# Side-chain swaps in a nanobody against Shewanella FliT

The target is FliT from Shewanella, the flagellar biosynthesis chaperone for FliD.

Target sequence: MDTNLETTNAKIEDLLNQIEQTAAENDDSDKLVLLLLDSIRERQISIDSMINDAVDDTFAPSLSKQLKLTESFSRRASQIMSHRQNLLNLKRTHQRQVKVYQNIDANR

Starting nanobody, numbered sequentially along the chain: QVQLVESGGGLVQAGGSLRLSCAASGSSISSYVAGWYRQAPGKQRELVAAISPSGTTYYADSVKGRFTLSRDNAKNTVYLQMNSLKPEDTAVYYCNVFSGGDYWGQGTQVTVSS

In silico complex, binder last:
């Protein structure tokens, strides 16, 4: 078992847990997302290396485990990013509305 | 364990440029998210820009296209290039490094006059 991959898996799990428990408005959430993206990229490199080094079916159970983890991480990350985008869209809409009212007041 | 020292702040006219530097000592910051916050008088401190260990960046909407964050891990230093400065960019700018917890610099004043 690749200990670097398992360490990276644990890091991703911890980061996902922290982000899911952190309010999206908290600036720590933005910084945690940057760390998550780095760890996911690192994990993909390790998986690609595992696939390239496979010489027979002895890797099939380990690869199957990693495919299930990839699906789980991807689902959770997508939910996080979708939620954050929805909040950003709501914030931009609010700012446009406030700016419209301020422009009306200034023209009086 | 990490000590952060900002430099490069000052007075500049609107439309001008400044380059902030943050030198870290005590430990390497290469595995941290590094970035800059700012706080204007009477306002809450806000995240301006952040850069991951691999170089992935985040910018607040108010500074996108005008500010560029970079890191030099060999010098244990983070840079914020600020172009097209506006009076609303006036604030104390704080260097920050983050990996589950935060280390902060003392801050450097940036004043943009119209």
């Amino acid at each position: 078992m690749d200990t670097n991959l398992e360490t990276t898996n644990a890091k991703i799990e911890d980061l996902l847990n922290q982000i899911e428990q952190t309010a999206a408005e908290n600036d720590d959430s933005d910084k945690l997302v940057l760390l998550l993206l780095d760890s996911i990229r690192e994990r993909q490199i390790s998986i690609d290396s595992m696939i390239n080094d496979a010489v027979d079916d002895t890797f099939a159970p380990s690869l199957s485990k990693q495919l299930k983890l990839t699906e789980s991480f991807s689902r959770r990350a997508s939910q996080i990013m979708s939620h954050r985008q929805n909040l950003l869209n709501l914030k931009r809409t609010h700012q446009r509305q406030v700016k419209v009212y301020q422009n009306i007041d200034a023209n009086r | 364990q990490v000590q952060l020292v900002e430099s490069g702040g000052g007075l500049v006219q609107a439309g001008g440029s400044l380059r902030l530097s943050c030198a870290a000592s005590g430990s390497s910051i290469s595995s941290y998210v590094a970035g800059w916050y700012r706080q204007a008088p009477g306002k809450q401190r806000e995240l301006v820009a952040a850069i991951s260990p691999s170089g992935t960046t985040y910018y607040a909407d108010s500074v996108k296209g005008r500010f560029t964050l970079s890191r030099d891990n060999a010098k244990n230093t983070v840079y914020l290039q600020m172009n097209s400065l506006k009076p609303e960019d006036t604030a104390v700018y704080y260097c920050n490094v983050f990996s589950g917890g935060d280390y902060w610099g003392q801050g450097t004043q940036v004043t943009v006059s119209s």

All structures here are computed, and every verdict on binding comes from a predicted interface, not a measurement.

## Trial 1: P53W

For the P53W variant, predicted affinity falls sharply relative to the starting design, our first incumbent. The binder's P53, in CDR2, rests against target L35. With tryptophan there, no reliable complex emerges. Probably the indole is too large for the site, or the loop needs proline's constrained backbone.

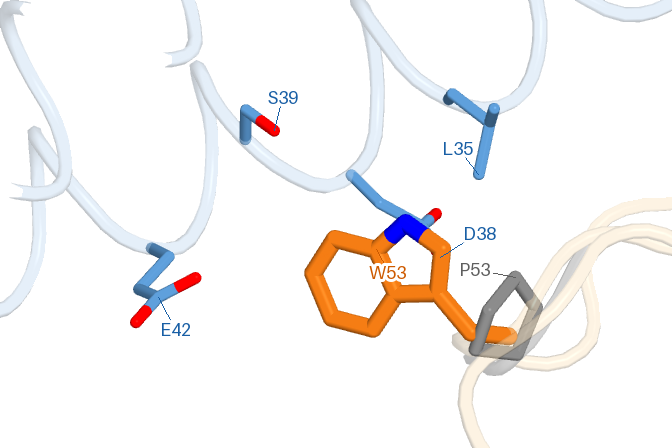
P53W laid onto the incumbent's pose near target L35, D38, S39 and E42, with the old side chain gray, the new one orange and target residues blue. These views use one predicted model apiece and draw its polar contacts as dashes; the description keeps to bonds found in a majority of the models.

## Trial 2: T56V

The predicted affinity conferred by T56V trails the incumbent's. In CDR2, T56 touches target L34 and hydrogen-bonds to target R41. Valine, similar in shape but without the hydroxyl, keeps only the L34 contact. Elsewhere, binder Y58 loses target D30, and the salt bridge from binder D61 to target R92 breaks. I infer that polarity is useful at 56.

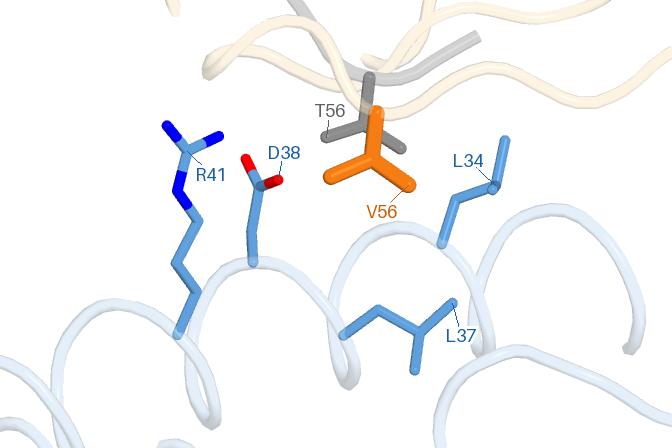
T56V with target L34, L37, D38 and R41.

## Trial 3: P53H

Set against the incumbent, P53H comes out far worse in predicted binding. Proline's contact with target L35 gives way to an uncertain placement of the whole binder. Histidine is smaller and more polar than tryptophan yet fares similarly, suggesting that this spot needs proline's compactness or rigidity.

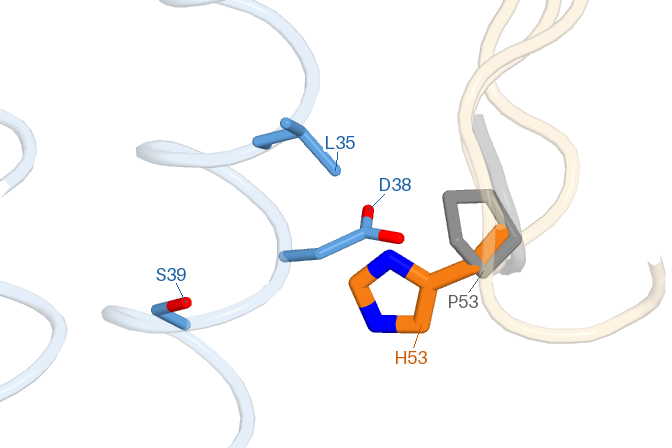
P53H laid onto the incumbent's pose, with target L35, D38 and S39.

## Trial 4: S52N and F98Y

Built from the incumbent, the S52N and F98Y variant is predicted to be much the weaker binder. In CDR2, S52 lies against target L34 and hydrogen-bonds to target D38, while F98 in CDR3 nestles among target D28, K31, L32 and L35. Both swaps add polar bulk, and the variant finds no convincing pose. Either could be responsible.

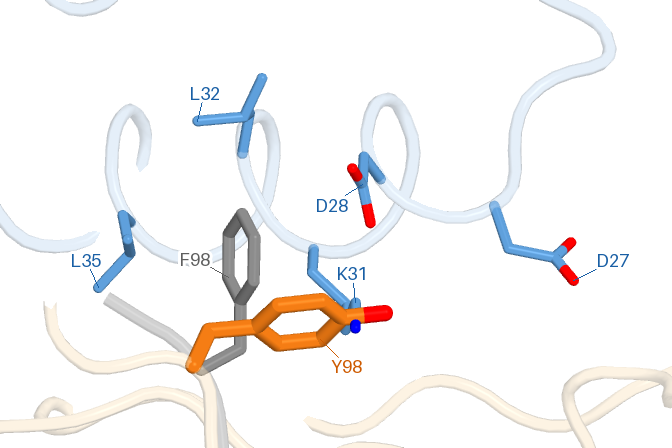
F98Y laid onto the incumbent's pose, with target D27, D28, K31, L32 and L35.

## Trial 5: V33W

In terms of predicted binding, V33W is a long step backward from the incumbent. The binder's V33, in CDR1, fits against target K31, L34 and L35, in the middle of the helical patch being gripped. The tryptophan variant cannot be placed with confidence, plausibly because so large a ring holds the surfaces apart.

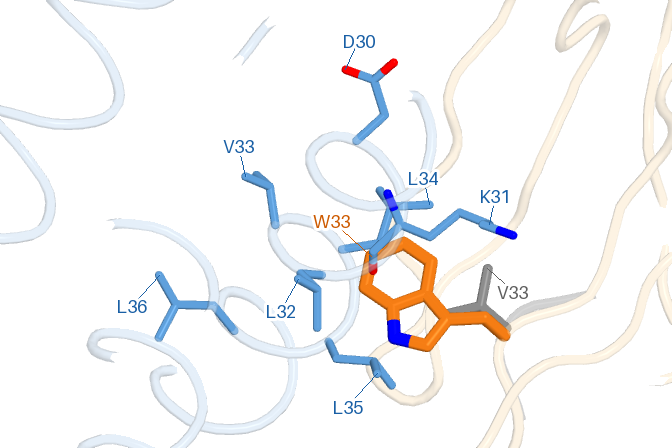
V33W laid onto the incumbent's pose, with target D30 through L36.

## Trial 6: S54G

The thing to know about S54G is that it leaves the predicted interaction about as strong as before. The binder's S54, in CDR2, hydrogen-bonds to target D38 and R41 and also engages D38 through a backbone bond. Glycine keeps only the backbone bond. Binder V33 also loses target L34, and binder L47 its backbone bond to target D27. The contacts don't explain why this costs so little, but the hydroxyl appears dispensable. The incumbent stays.

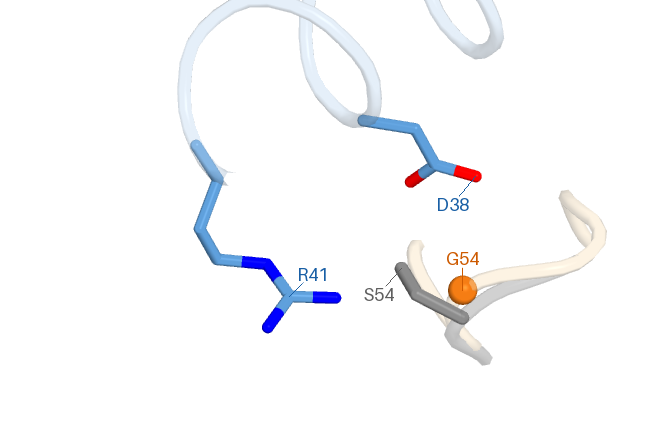
S54G with target D38 and R41.

## Trial 7: Y58F

For Y58F, predicted affinity stays roughly level with the incumbent's. The binder's Y58, in CDR2, leans on target D30 and L34, and phenylalanine does the same. The ring seems to do the work, with little help from the hydroxyl. Tyrosine is retained.

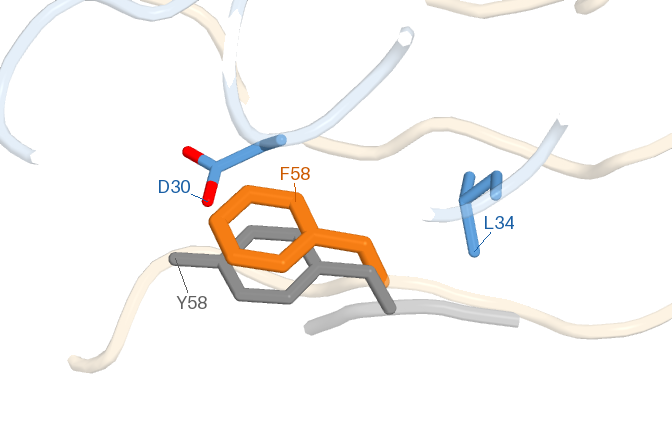
Y58F with target D30 and L34.

## Trial 8: S54N and F98M

The predicted affinity conferred by S54N with F98M lags far behind the incumbent's. Asparagine lengthens the side chain facing target D38 and R41, while methionine puts a flexible chain where a flat ring met target L32, L35 and their neighbors. No dependable pose results, and the two effects cannot be separated.

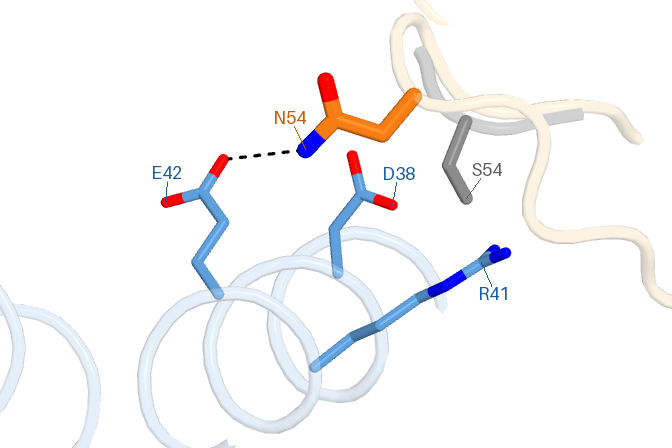
S54N with target D38, R41 and E42.

## Trial 9: F98D

Compared with the incumbent, F98D is far worse in modelled binding, and it yields no trustworthy complex. The binder's phenylalanine covers target L32 and L35 and touches D28 and K31. Aspartate could in principle pair with K31, but it likely leaves the leucines poorly covered and brings a negative charge close to D28.

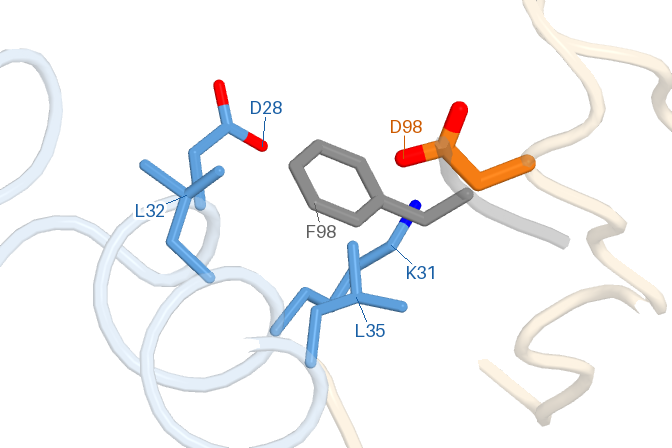
F98D with target D28, K31, L32 and L35.

## Trial 10: S52K

The S52K variant, made from the incumbent, is expected to bind far more weakly. Serine touches target L34 and hydrogen-bonds to target D38, so a lysine might seem a natural partner for that acid. Yet the binder no longer settles into a clear position. I suspect there is room here for only a short side chain.

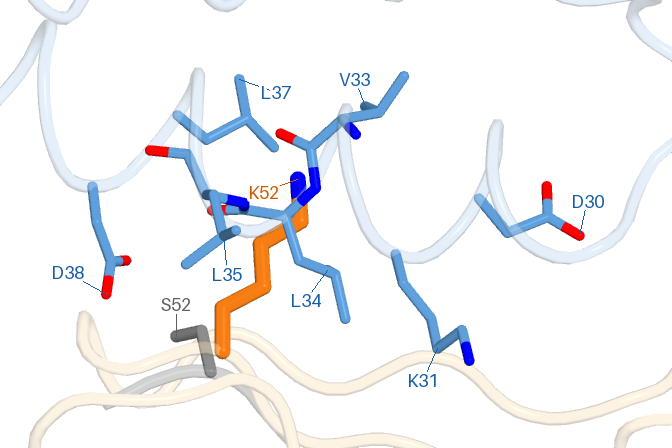
S52K laid onto the incumbent's pose, with target D30, K31, V33, L34, L35, L37 and D38.

## Trial 11: S54T and D102Y

For predicted binding, S54T with D102Y is a major setback from the incumbent. The binder's D102, in CDR3, forms a salt bridge with target K31 but sits near the like charge of target D28. Tyrosine trades that charge for a bulky ring, while threonine adds a branch at 54, beside target D38 and R41. The resulting pose is too uncertain to read, and neither swap can be singled out.

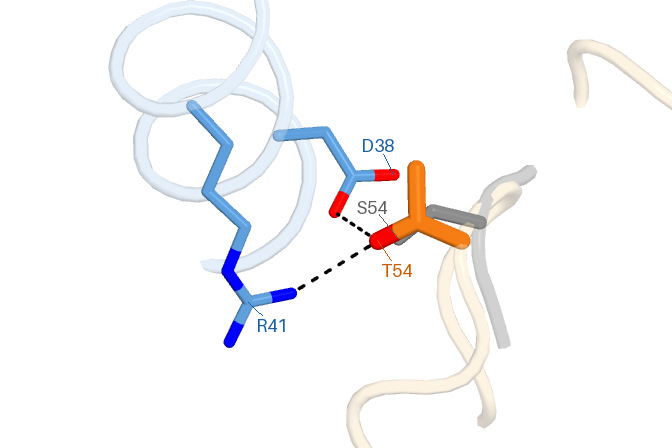
S54T with target D38 and R41.

## Trial 12: I51V and S52G

Together, I51V and S52G greatly weaken the predicted interaction, leaving no credible complex. The binder's I51, in CDR2, only grazes target L34, whereas S52 both contacts it and bonds to target D38. Losing the serine's hydroxyl is the more obvious suspect, though shortening I51 could also unsettle the loop.

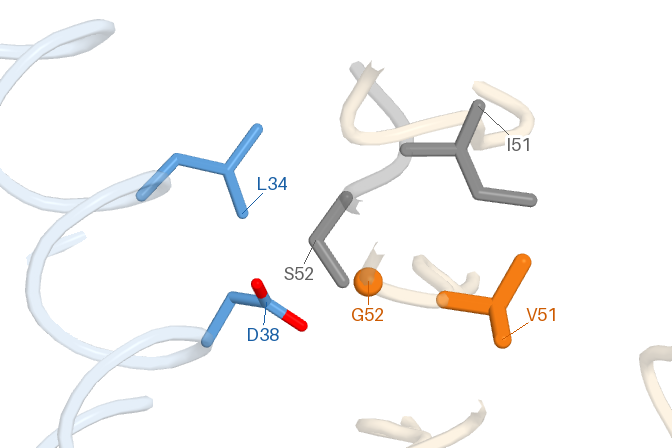
S52G and I51V with target L34 and D38.

## Trial 13: Y58L and D102F

With Y58L and D102F, predicted affinity drops steeply from the incumbent's. Leucine removes the ring lying against target D30 and L34, and phenylalanine cannot make the salt bridge to target K31. The binder's placement becomes unreliable. This fits a need for an aromatic at 58, a polar group at 102, or both.

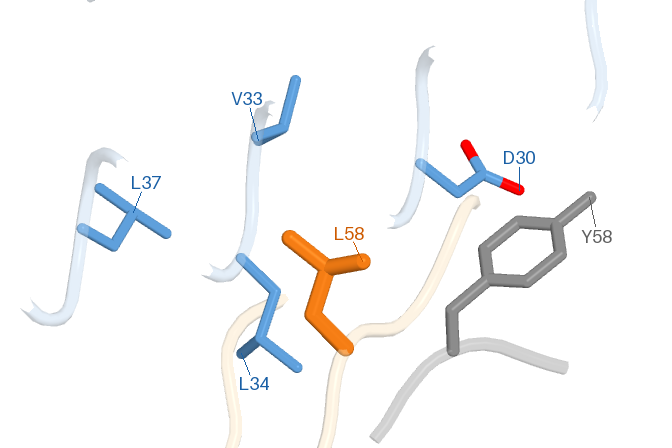
Y58L with target D30, V33, L34 and L37.

## Trial 14: F98R

The affinity computed for F98R falls well short of the incumbent's. Arginine might reach target D28, but it would also bring positive charge to the patch formed by target K31, L32 and L35. As with aspartate, no well-defined complex forms. With either charge faring badly, the hydrophobic ring looks like what matters.

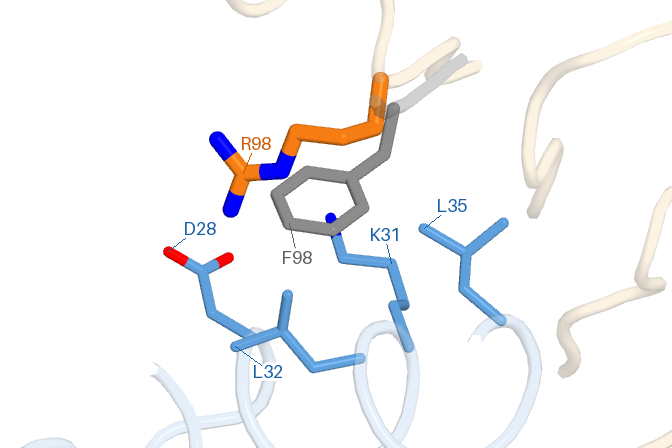
F98R laid onto the incumbent's pose, with target D28, K31, L32 and L35.

## Trial 15: T56H and D102N

Against the incumbent, T56H with D102N comes out ahead in predicted binding. Histidine gives up threonine's contacts with target L34 and R41, instead resting on target L37 and hydrogen-bonding to D38. Binder S54 also loses its bond to R41. At 102, asparagine replaces the salt bridge with hydrogen bonds to target D28 and K31.

A neutral amide can plausibly serve both the acid and the base without repelling either, and histidine keeps 56 polar while reaching a different leucine. The credit cannot be divided, and both swaps enter the new incumbent.

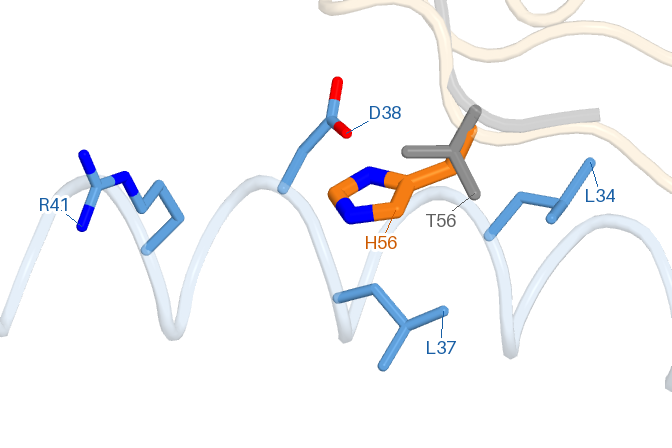
T56H with target L34, L37, D38 and R41.

## Trial 16: S54G

Built from the new incumbent, the S54G variant is the stronger predicted binder. Here serine bonds only to target D38, through side chain and backbone. Glycine makes backbone hydrogen bonds to both D38 and R41, although binder V33 loses target L34.

The same swap was neutral in trial 6, so its value depends on its surroundings. Perhaps serine has less to lose now that its R41 bond is gone, while glycine lets the backbone approach that arginine. G54 is carried forward.

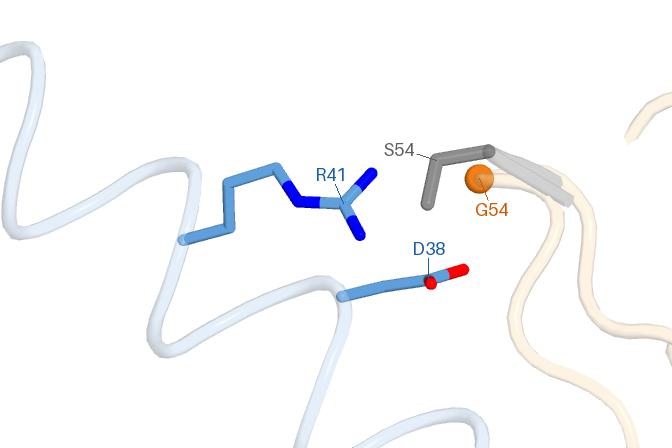
S54G with target D38 and R41.

## Trial 17: A50Q and G54N

In predicted binding, A50Q with G54N is a large step back from the incumbent. In CDR2, A50 only brushes target K31 and L34, whereas glutamine presses against K31. Asparagine at 54 touches target D38 and keeps the backbone bond to it, but loses the one to R41.

Binder V33 regains target L34 and binder Y37 gains a bond to target D27, while binder L47 lets go of D27 and binder S52 of L34. The added bulk, from either swap or both, seems to shift how the nanobody sits.

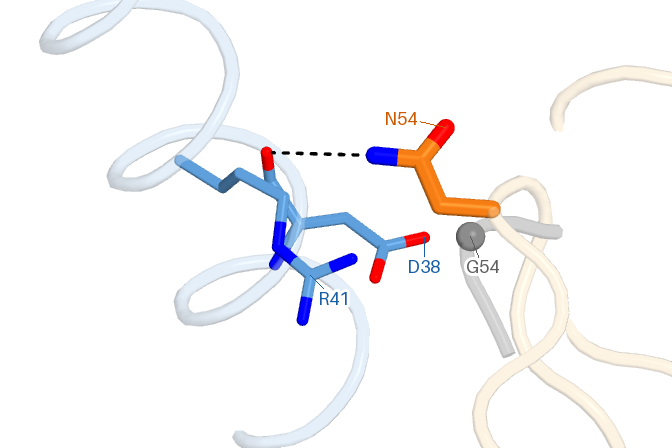
G54N with target D38 and R41.

## Trial 18: S52K and G54N

The combination of S52K and G54N severely weakens the predicted interaction, and the nanobody adopts a different pose. In the incumbent, these positions engage target L34, D38 and R41. Now lysine bonds to the backbone of target D53 and lies against target F59, while asparagine scarcely reaches target D53 and A54. These contacts probably reflect displacement from the original site, in keeping with lysine's poor showing in trial 10.

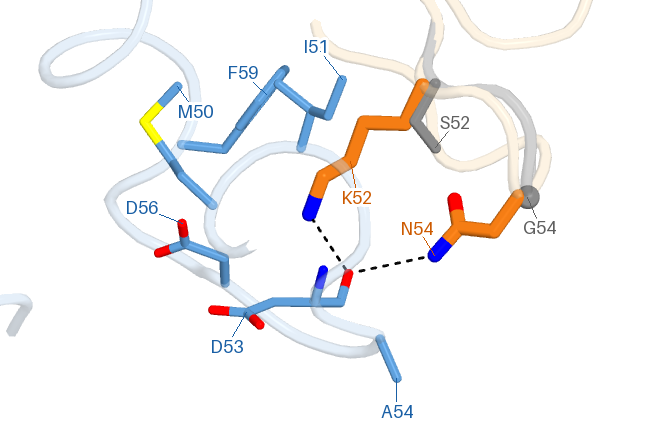
S52K and G54N, with the old binder laid onto the new pose, near target M50, I51, D53, A54, D56 and F59.

## What this target wants

The best design is the incumbent from trial 16, carrying S54G, T56H and D102N. It is predicted to bind far better than the start, with moderate confidence in the modelled interface.

Final sequence: QVQLVESGGGLVQAGGSLRLSCAASGSSISSYVAGWYRQAPGKQRELVAAISPGGHTYYADSVKGRFTLSRDNAKNTVYLQMNSLKPEDTAVYYCNVFSGGNYWGQGTQVTVSS

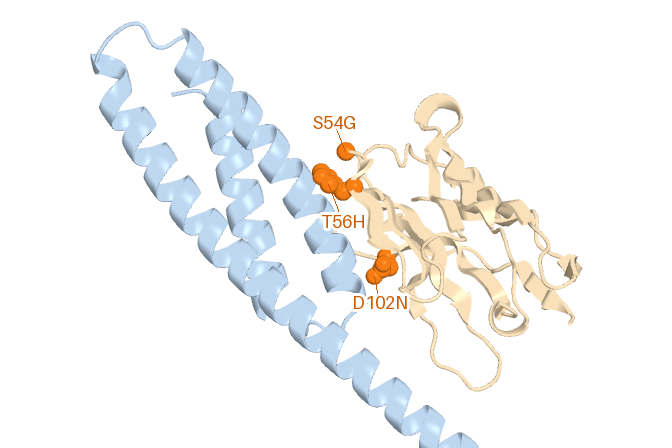
The whole final complex, with the target pale blue, the binder pale orange and side chains that differ from the start as orange spheres.

The predictions favor a close hydrophobic fit over the target's helical L32, L34 and L35. On the binder, that means compact V33 and P53, phenylalanine at 98, and an aromatic ring at 58, where tyrosine and phenylalanine serve about equally.

Around this patch they favor small or polar groups. Binder S52, the G54 backbone and H56 hydrogen-bond to target D38, and in the final model the last two also reach R41. Neutral N102 bridges target D28 and K31, though it was only tested alongside H56. The binder's Y37, L47, D61 and N96 add contacts with target D27, D30, K31 and R92, but were never varied.

The predictions disfavor large rings at 33 or 53, lysine at 52, charge at 98 and valine at 56. Larger residues at 50 or 54 and aromatics at 102 also look unpromising, though they appeared only in paired swaps.